# Fitting a nanobody to a phage head-tail adaptor

How does a binder cover a surface that mixes oily rings, charges and exposed backbone? Burying nonpolar groups is generally favorable, but polar groups stripped of water need new partners. This site on a putative SPP1-family phage head-tail adaptor from Bacillota poses both problems at once.

The target sequence: MDIAGLNVRITIQKNETQVDKYGNHTSTWTDYFTCWATCSNQTGTEDEEAEQTVEDDRMDFTVRYSSETAAVVSTKYRILLNDRIYNIDHVDDMGFKRHSLKFHAALVRR

The starting nanobody: QVQLVESGGGLVQAGGSLRLSCAASGLTFPILINGWFRQAPGKEREFVAAISIVGRTNYADSVKGRFTISRDNSKNTQYLQMNSLKPEDTAVYYCAAYVDDPDNEFDLIEYWGQGTQVTVSS

Folding the sequences together gives this model.
Amino acid sequence: MDIAGLNVRITIQKNETQVDKYGNHTSTWTDYFTCWATCSNQTGTEDEEAEQTVEDDRMDFTVRYSSETAAVVSTKYRILLNDRIYNIDHVDDMGFKRHSLKFHAALVRR
Amino acid sequence: QVQLVESGGGLVQAGGSLRLSCAASGLTFPILINGWFRQAPGKEREFVAAISIVGRTNYADSVKGRFTISRDNSKNTQYLQMNSLKPEDTAVYYCAAYVDDPDNEFDLIEYWGQGTQVTVSS
């Protein structure tokens, strides 16, 4: 079995903002699309001697380019993996050469 | 049958502008990515610009700030506005369209135009 990175199952969720009957803006996250992804840790950090800022647990998710994944924009979508939530910082449109998309994401703590 | 037809090429002096168009017909699925590539004589084809269905753009470094890609979904047409043209922009320009076919789960289907010549004189 050839494993270059992890083959994991992710759920992409979409944020929908609504205005309630009092004029308040509310948002909800609903499941949008579940697909296979390759994960890679883009910050394989080697510790330095000095005080360090806490790393954000950065993760890249590479997925196949499709009608569903092509619609993903970082401001309206996030990634759920094994009860962990990752915010998408930006989408790398690699599909012009490799038929894939890369989501540069950061773990949401708490 | 799917066809991509380029237009707008021609001869222009350095510093001038051209606008290329690429019209798609015969599509049954939406275009996920529109792109432009170019090939100069004796060189390999190179990426120029691309725009996704959500409007996300990418440009080759050699054209950033000078070229602008756009798309008009109501006409299945994409455009490449080329400003501040240089002699090194001389090439055949090819439009491309990438489509998700439900019967092809693994790869996008790619379509290519026949190319349009752009010549920039000094």
């Amino acid at each position: 079995m050839d494993i270059a990175g992890l083959n994991v199952r992710i759920t992409i969720q979409k944020n929908e903002t609504q205005v309630d009957k009092y004029g308040n803006h509310t948002s909800t996250w609903t499941d949008y699309f579940t697909c296979w992804a390759t994960c890679s840790n883009q910050t394989g950090t080697e510790d330095e001697e000095a005080e360090q800022t806490v790393e954000d647990d950065r993760m890249d998710f590479t997925v196949r380019y499709s009608s569903e994944t092509a619609a993903v924009v970082s401001t309206k979508y996030r990634i759920l993996l094994n009860d962990r939530i990752y915010n998408i910082d930006h989408v790398d449109d690699m599909g012009f050469k490799r038929h894939s998309l890369k989501f540069h994401a950061a773990l949401v703590r708490r | 049958q799917v066809q991509l037809v380029e237009s707008g090429g021609g001869l222009v002096q350095a510093g001038g502008s051209l606008r290329l168009s690429c019209a798609a017909s015969g599509l049954t699925f939406p275009i996920l990515i529109n792109g432009w590539f170019r090939q100069a004589p004796g060189k390999e084809r190179e990426f120029v610009a691309a725009i996704s269905i959500v409007g996300r753009t990418n440009y080759a470094d050699s054209v950033k700030g000078r070229f602008t890609i756009s798309r008009d979904n109501s006409k299945n047409t994409q455009y490449l506005q080329m400003n501040s043209l240089k002699p090194e922009d001389t090439a055949v320009y090819y439009c491309a369209a990438y489509v998700d076919d439900p019967d092809n789960e693994f790869d996008l289907i790619e379509y290519w135009g026949q190319g349009t010549q752009v010549t920039v004189s000094s």

Every complex here is a computed model, and every binding outcome is a prediction rather than a measurement. Residues are numbered sequentially along each chain, not by an antibody scheme. Each mutant is compared with its parent, the best design so far.

## 1. p.Val54Thr

Can threonine stand in for valine in CDR2, the second binding loop? This mutant is a far poorer predicted binder. Val54 rests against the target's Ala71 and Val73, whereas the mutant has no reliable placement. The two side chains are similar in shape, so the likely cost is a hydroxyl in a nonpolar contact.

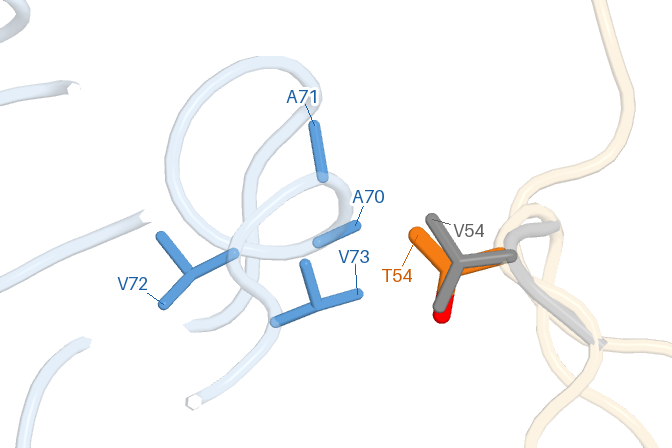
p.Val54Thr overlaid on the parent's pose, with the old side chain gray, the new one orange and target residues, including Ala71 and Val73, blue. The close-ups each come from a single predicted structure, whose polar contacts are dashed; the text goes by what most predictions agree on, which may be fewer bonds.

## 2. p.Arg56Val

What if a CDR2 arginine becomes small and nonpolar? Predicted binding is much poorer. Arg56 forms a salt bridge with target Asp93, hydrogen-bonds to the backbone of Val72 and lies against Val91. Valine's side chain can make neither polar interaction, which may be why no dependable pose emerges.

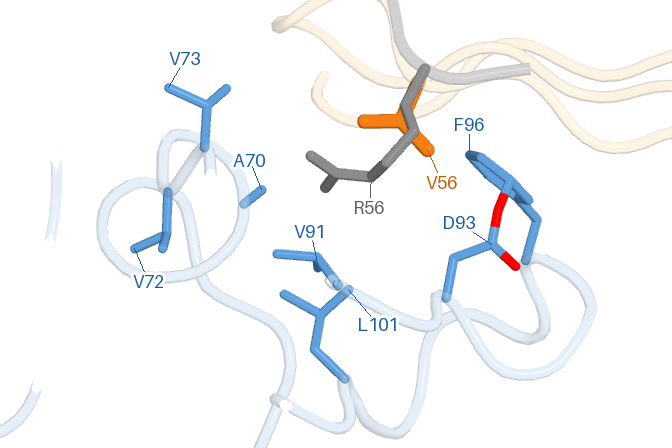
p.Arg56Val beside target Val72, Val91 and Asp93.

## 3. p.Ser52Asn

How does an amide compare with a hydroxyl in CDR2? It gives a poorer predicted binder. Ser52 only grazes target Tyr65 and Asp93. The larger asparagine may crowd this spot, though its position is too uncertain to tell.

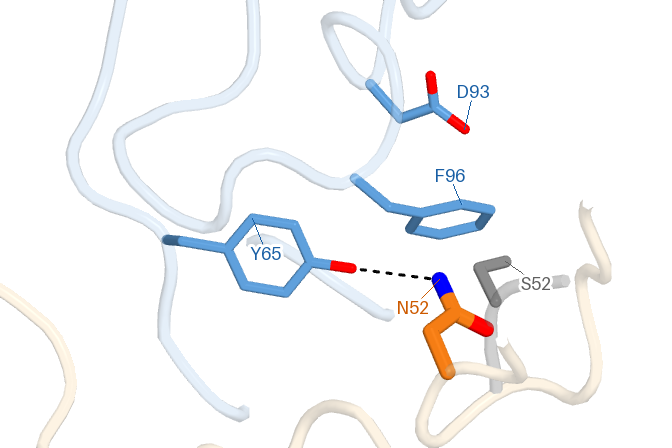
p.Ser52Asn near target Tyr65, Asp93 and Phe96.

## 4. p.Ala50Met

What does a longer side chain do at the start of CDR2? The mutant is a poorer predicted binder. Ala50 already meets target Phe96 with just a methyl group. The mutant cannot be placed confidently, perhaps because methionine needs more room.

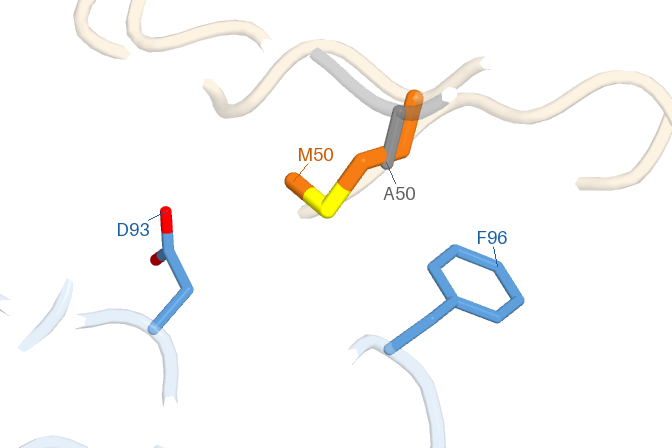
p.Ala50Met with target Asp93 and Phe96.

## 5. p.Arg56Asp

What follows from reversing the charge at position 56? A far poorer predicted binder results, with no trustworthy pose. Aspartate would bring negative charge toward target Asp93, where arginine makes a salt bridge, and is probably too short to reach arginine's other partners.

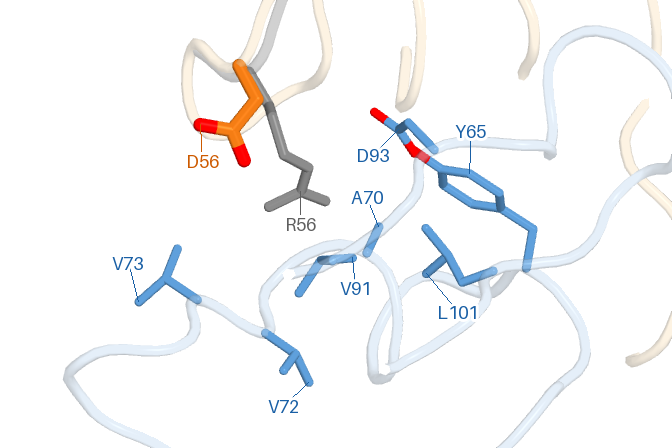
p.Arg56Asp on the parent's pose, near target Val72, Val91 and Asp93.

## 6. p.Asp107Leu

Can leucine replace an aspartate in CDR3, the third binding loop? Predicted binding becomes far poorer. Asp107 merely brushes target Arg64 and His99, and the mutant's placement is unresolved, so the contacts do not explain the loss. The loop may prefer a polar residue here.

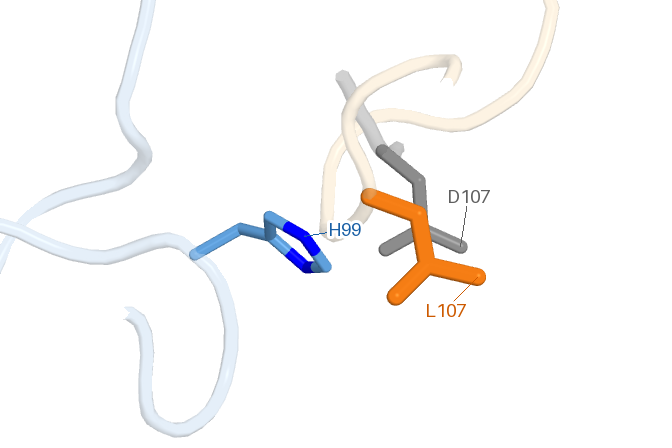
p.Asp107Leu near target His99.

## 7. p.Leu32Ile

Does the position of a branch matter in CDR1, the first binding loop? Isoleucine makes a poorer predicted binder. Leu32 nestles against target Tyr65, Ser66, Ser67 and Ala70, while the mutant lacks a convincing pose. Since the two are isomers, shape is the likely cause.

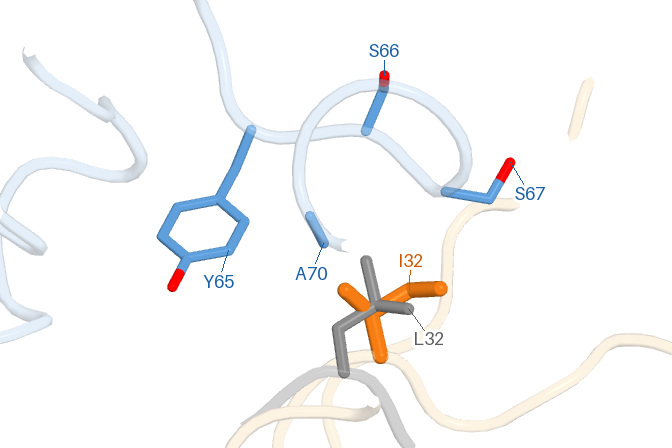
p.Leu32Ile against target Tyr65, Ser66, Ser67 and Ala70.

## 8. p.Leu32Trp

How about a large aromatic at the same position? This is a much poorer predicted binder. No clear arrangement emerges, and tryptophan's double ring plausibly overfills the space leucine occupies between target Tyr65 and Ala70.

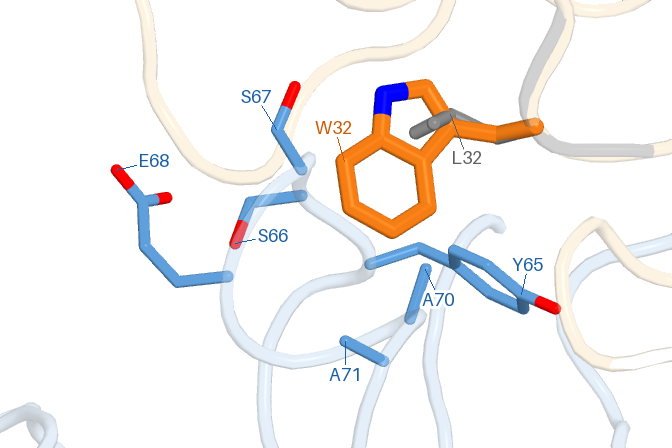
p.Leu32Trp on the parent's pose, near target Tyr65, Ser67 and Ala70.

## 9. p.Leu32Gly

And with no side chain there at all? Glycine gives a far poorer predicted binder. Leucine's packing along target Tyr65 to Ser67 is no longer available, and the pose becomes uncertain. Glycine may also loosen the loop.

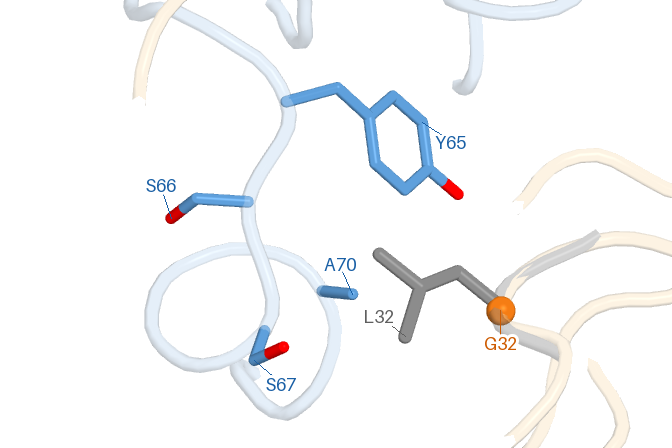
p.Leu32Gly on the parent's pose, with target Tyr65, Ser66, Ser67 and Ala70.

## 10. p.Ile53Thr

What happens when a CDR2 isoleucine becomes smaller and more polar? Binding is predicted to be much poorer. Ile53 covers the methyl group of target Ala70. Threonine probably makes a worse cover, although the model offers no firm placement to confirm it.

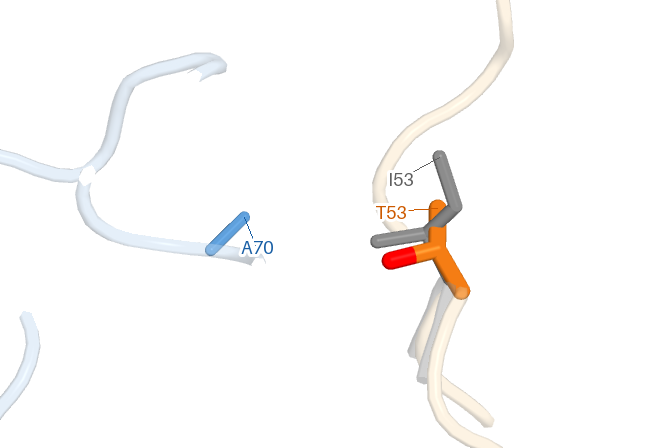
p.Ile53Thr on the parent's pose, beside target Ala70.

## 11. p.Asp100Arg

How does a charge reversal in CDR3 fare? It yields a far poorer predicted binder. Asp100 sits near the like-charged target Glu68, so arginine looks attractive on paper. But aspartate also touches Ser66 and hydrogen-bonds to both the backbone and side chain of Ser67. The mutant has no reliable pose, suggesting that this local fit outweighs any relief of repulsion.

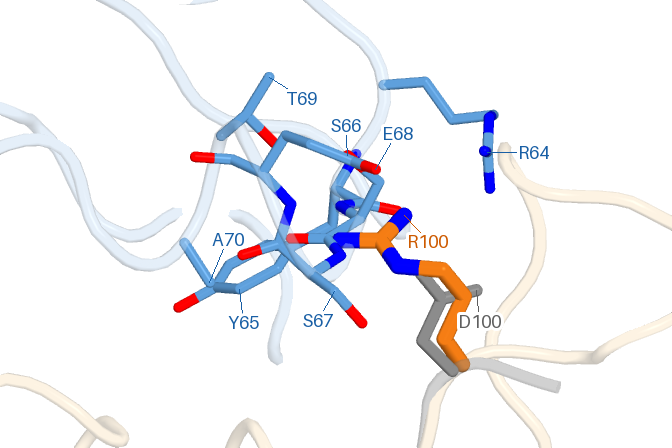
p.Asp100Arg on the parent's pose, near target Ser66, Ser67 and Glu68.

## 12. p.Leu108Met

Are leucine and methionine interchangeable in CDR3? Here methionine makes a much poorer predicted binder. Leu108 leans on target Tyr65, and the mutant cannot be positioned with confidence. A flexible chain may pack less snugly, but that hardly explains so large a drop.

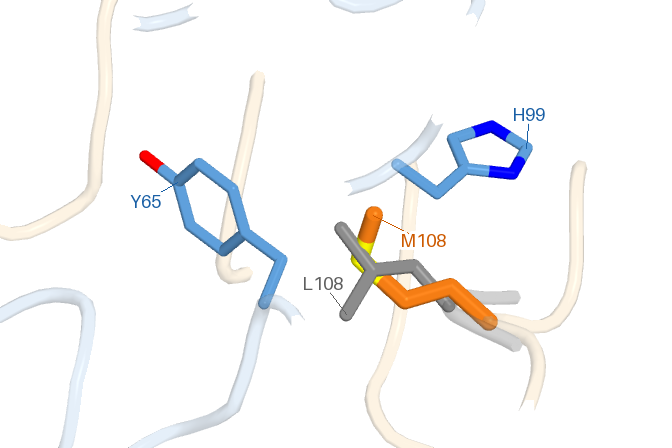
p.Leu108Met with target Tyr65 and His99.

## 13. p.Arg56Lys

Can lysine do arginine's job at position 56? The mutant is a far poorer predicted binder, without a settled pose. Charge alone seems insufficient. Arginine's longer reach and broad guanidinium group probably let it engage target Asp93 and the Val72 backbone together, which none of the three replacements could match.

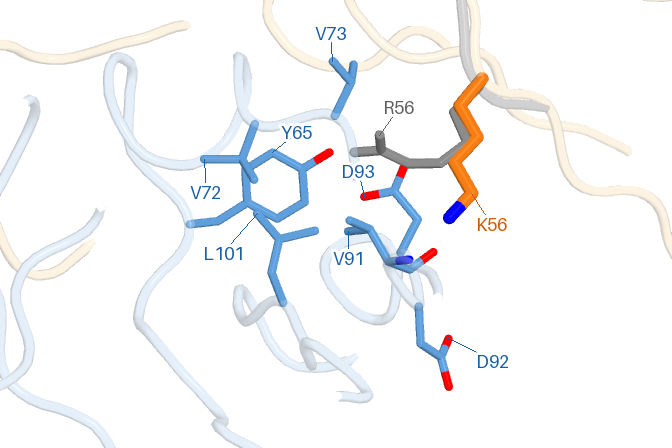
p.Arg56Lys on the parent's pose, near target Val72, Val91 and Asp93.

## 14. p.Tyr98Lys

What does lysine do in place of a CDR3 tyrosine? It makes a better predicted binder, which becomes the parent. Tyr98 only skims target Phe96, whereas Lys98 packs against it and hydrogen-bonds to His99 and the backbone of Gly95. A slimmer side chain may simply fit better.

Other contacts shift too. Binder Arg56 gains a hydrogen bond to the target's Ala70 backbone, binder Ala96 meets target Phe96, and binder Phe106 meets target Arg64. Binder Leu32, Asn58 and Asp100 lose their packing against target Ala70, Phe96 and Ser66, respectively.

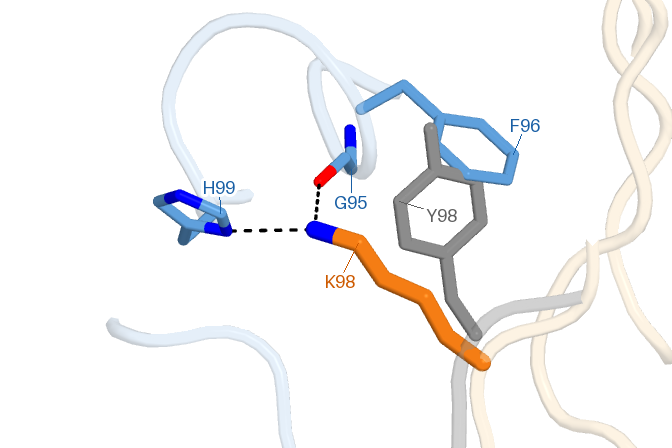
p.Tyr98Lys with target Gly95, Phe96 and His99.

## 15. p.Leu108Tyr

Would a ring suit position 108? Predicted binding is far poorer than for the Lys98 parent. Leucine's contact with target Tyr65 gives way to an uncertain pose. Together with the methionine result, this suggests that leucine's particular shape matters.

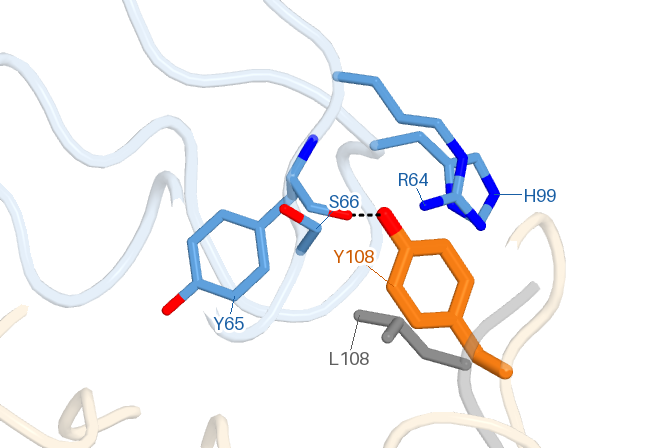
p.Leu108Tyr near target Arg64, Tyr65 and His99.

## 16. p.Lys98Leu

What if position 98 turns nonpolar? Leucine gives a better predicted binder and is carried forward. It surrenders lysine's hydrogen bonds but lies against target Gly95, Phe96 and His99. Binder Glu110 now touches and hydrogen-bonds to His99, while binder Phe106 leaves target Arg64. The gain may come from covering this patch without burying a lysine charge, while the histidine still has a polar partner.

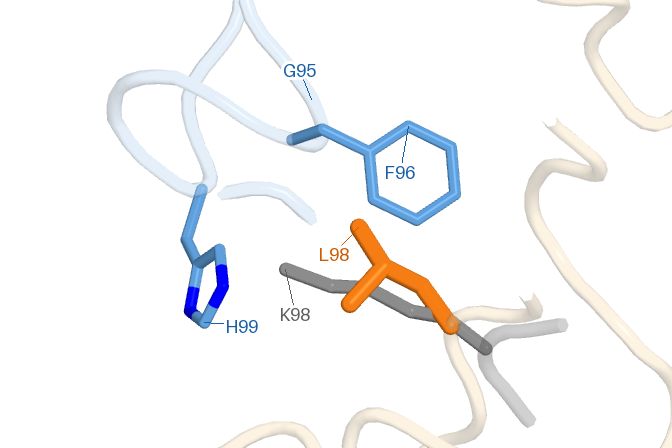
p.Lys98Leu with target Gly95, Phe96 and His99.

## 17. p.Ile53Tyr

How does tyrosine fare at position 53? The mutant is a poorer predicted binder. Tyr53 keeps the contact with target Ala70, reaches Ser67 and hydrogen-bonds to its backbone, but binder Val54 loses touch with target Val73. The bulky ring may win its new contacts at its neighbor's expense.

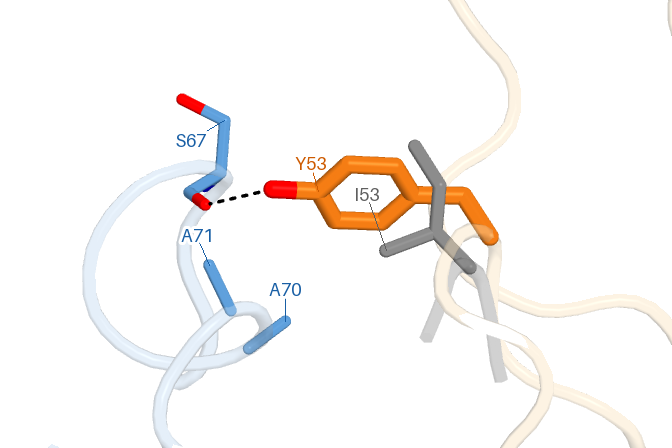
p.Ile53Tyr beside target Ser67, Ala70 and Ala71.

## 18. p.Asp107Asn

Does position 107 need its charge? Predicted binding is essentially unchanged, and the parent stays. Asp107 only grazes target Arg64, and Asn107 makes no consistent target contact. Given leucine's result in an earlier parent, polarity or loop geometry may matter more than charge.

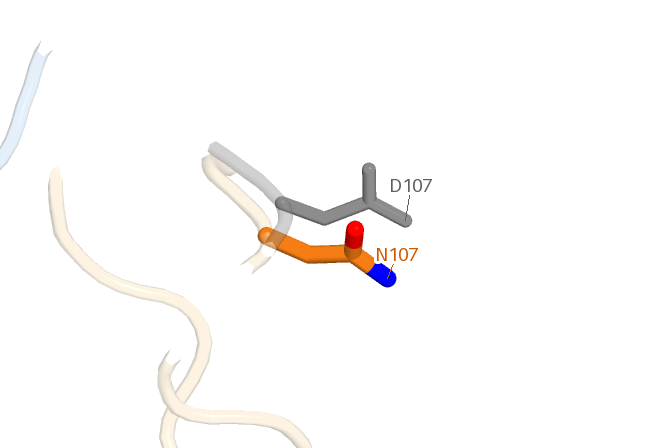
p.Asp107Asn, with no target residue close enough to draw.

## 19. p.Glu110Met

What comes of swapping a CDR3 glutamate for methionine? A poorer predicted binder. Glu110 touches and hydrogen-bonds to target His99, while Met110 settles against Phe96 instead. Binder Phe47 and Phe106 gain contacts with target Phe96 and Arg64, respectively, but the added packing apparently cannot make up for the lost polar partner.

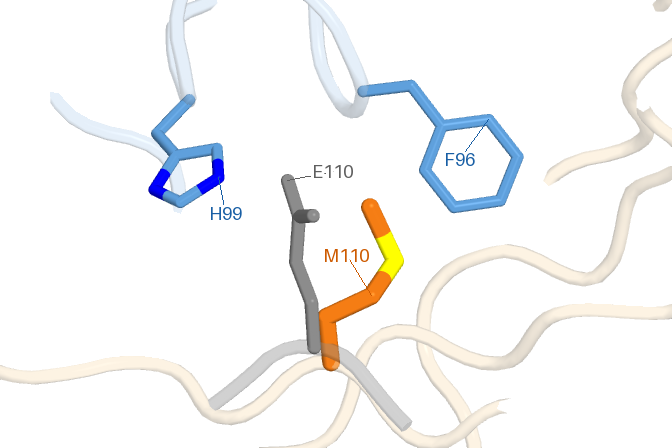
p.Glu110Met with target Phe96 and His99.

## What this target wants

The best design is mutant 16, which differs from the start only by p.Tyr98Leu. It is a far better predicted binder than the starting nanobody, with moderate confidence in its modeled interface.

Its sequence: QVQLVESGGGLVQAGGSLRLSCAASGLTFPILINGWFRQAPGKEREFVAAISIVGRTNYADSVKGRFTISRDNSKNTQYLQMNSLKPEDTAVYYCAALVDDPDNEFDLIEYWGQGTQVTVSS

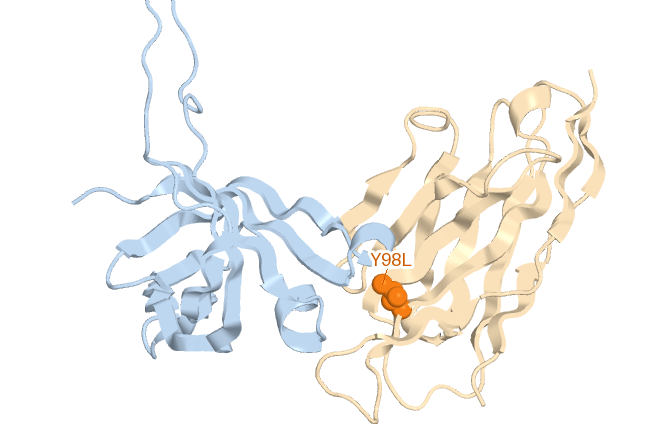
The final complex, with the target pale blue, the binder pale orange and the p.Tyr98Leu side chain as orange spheres.

The predictions favor closely fitted nonpolar side chains around the target's Tyr65 and Phe96. Binder Leu32, Ile33 and Leu108 meet the tyrosine, while Ile33, Phe37, Ala50, Ala96 and Leu98 surround the phenylalanine. At position 98, leucine does better than lysine, and lysine better than tyrosine. Binder Ile53 and Val54 supply branched, oily cover for target Ala70, Ala71 and Val73.

Among polar residues, the models favor arginine at 56 for target Asp93 and the nearby backbone, and glutamate at 110 for target His99. Position 107 accepts aspartate or asparagine. Aspartate is preferred over arginine at 100, although its starting contacts are absent from the final interface.

The predictions argue against extra bulk at 50 and 52, threonine at 53 or 54, tyrosine at 53, and reshaping the leucines at 32 and 108. Even conservative replacements can be costly in these models, and added contacts do not guarantee a better predicted binder.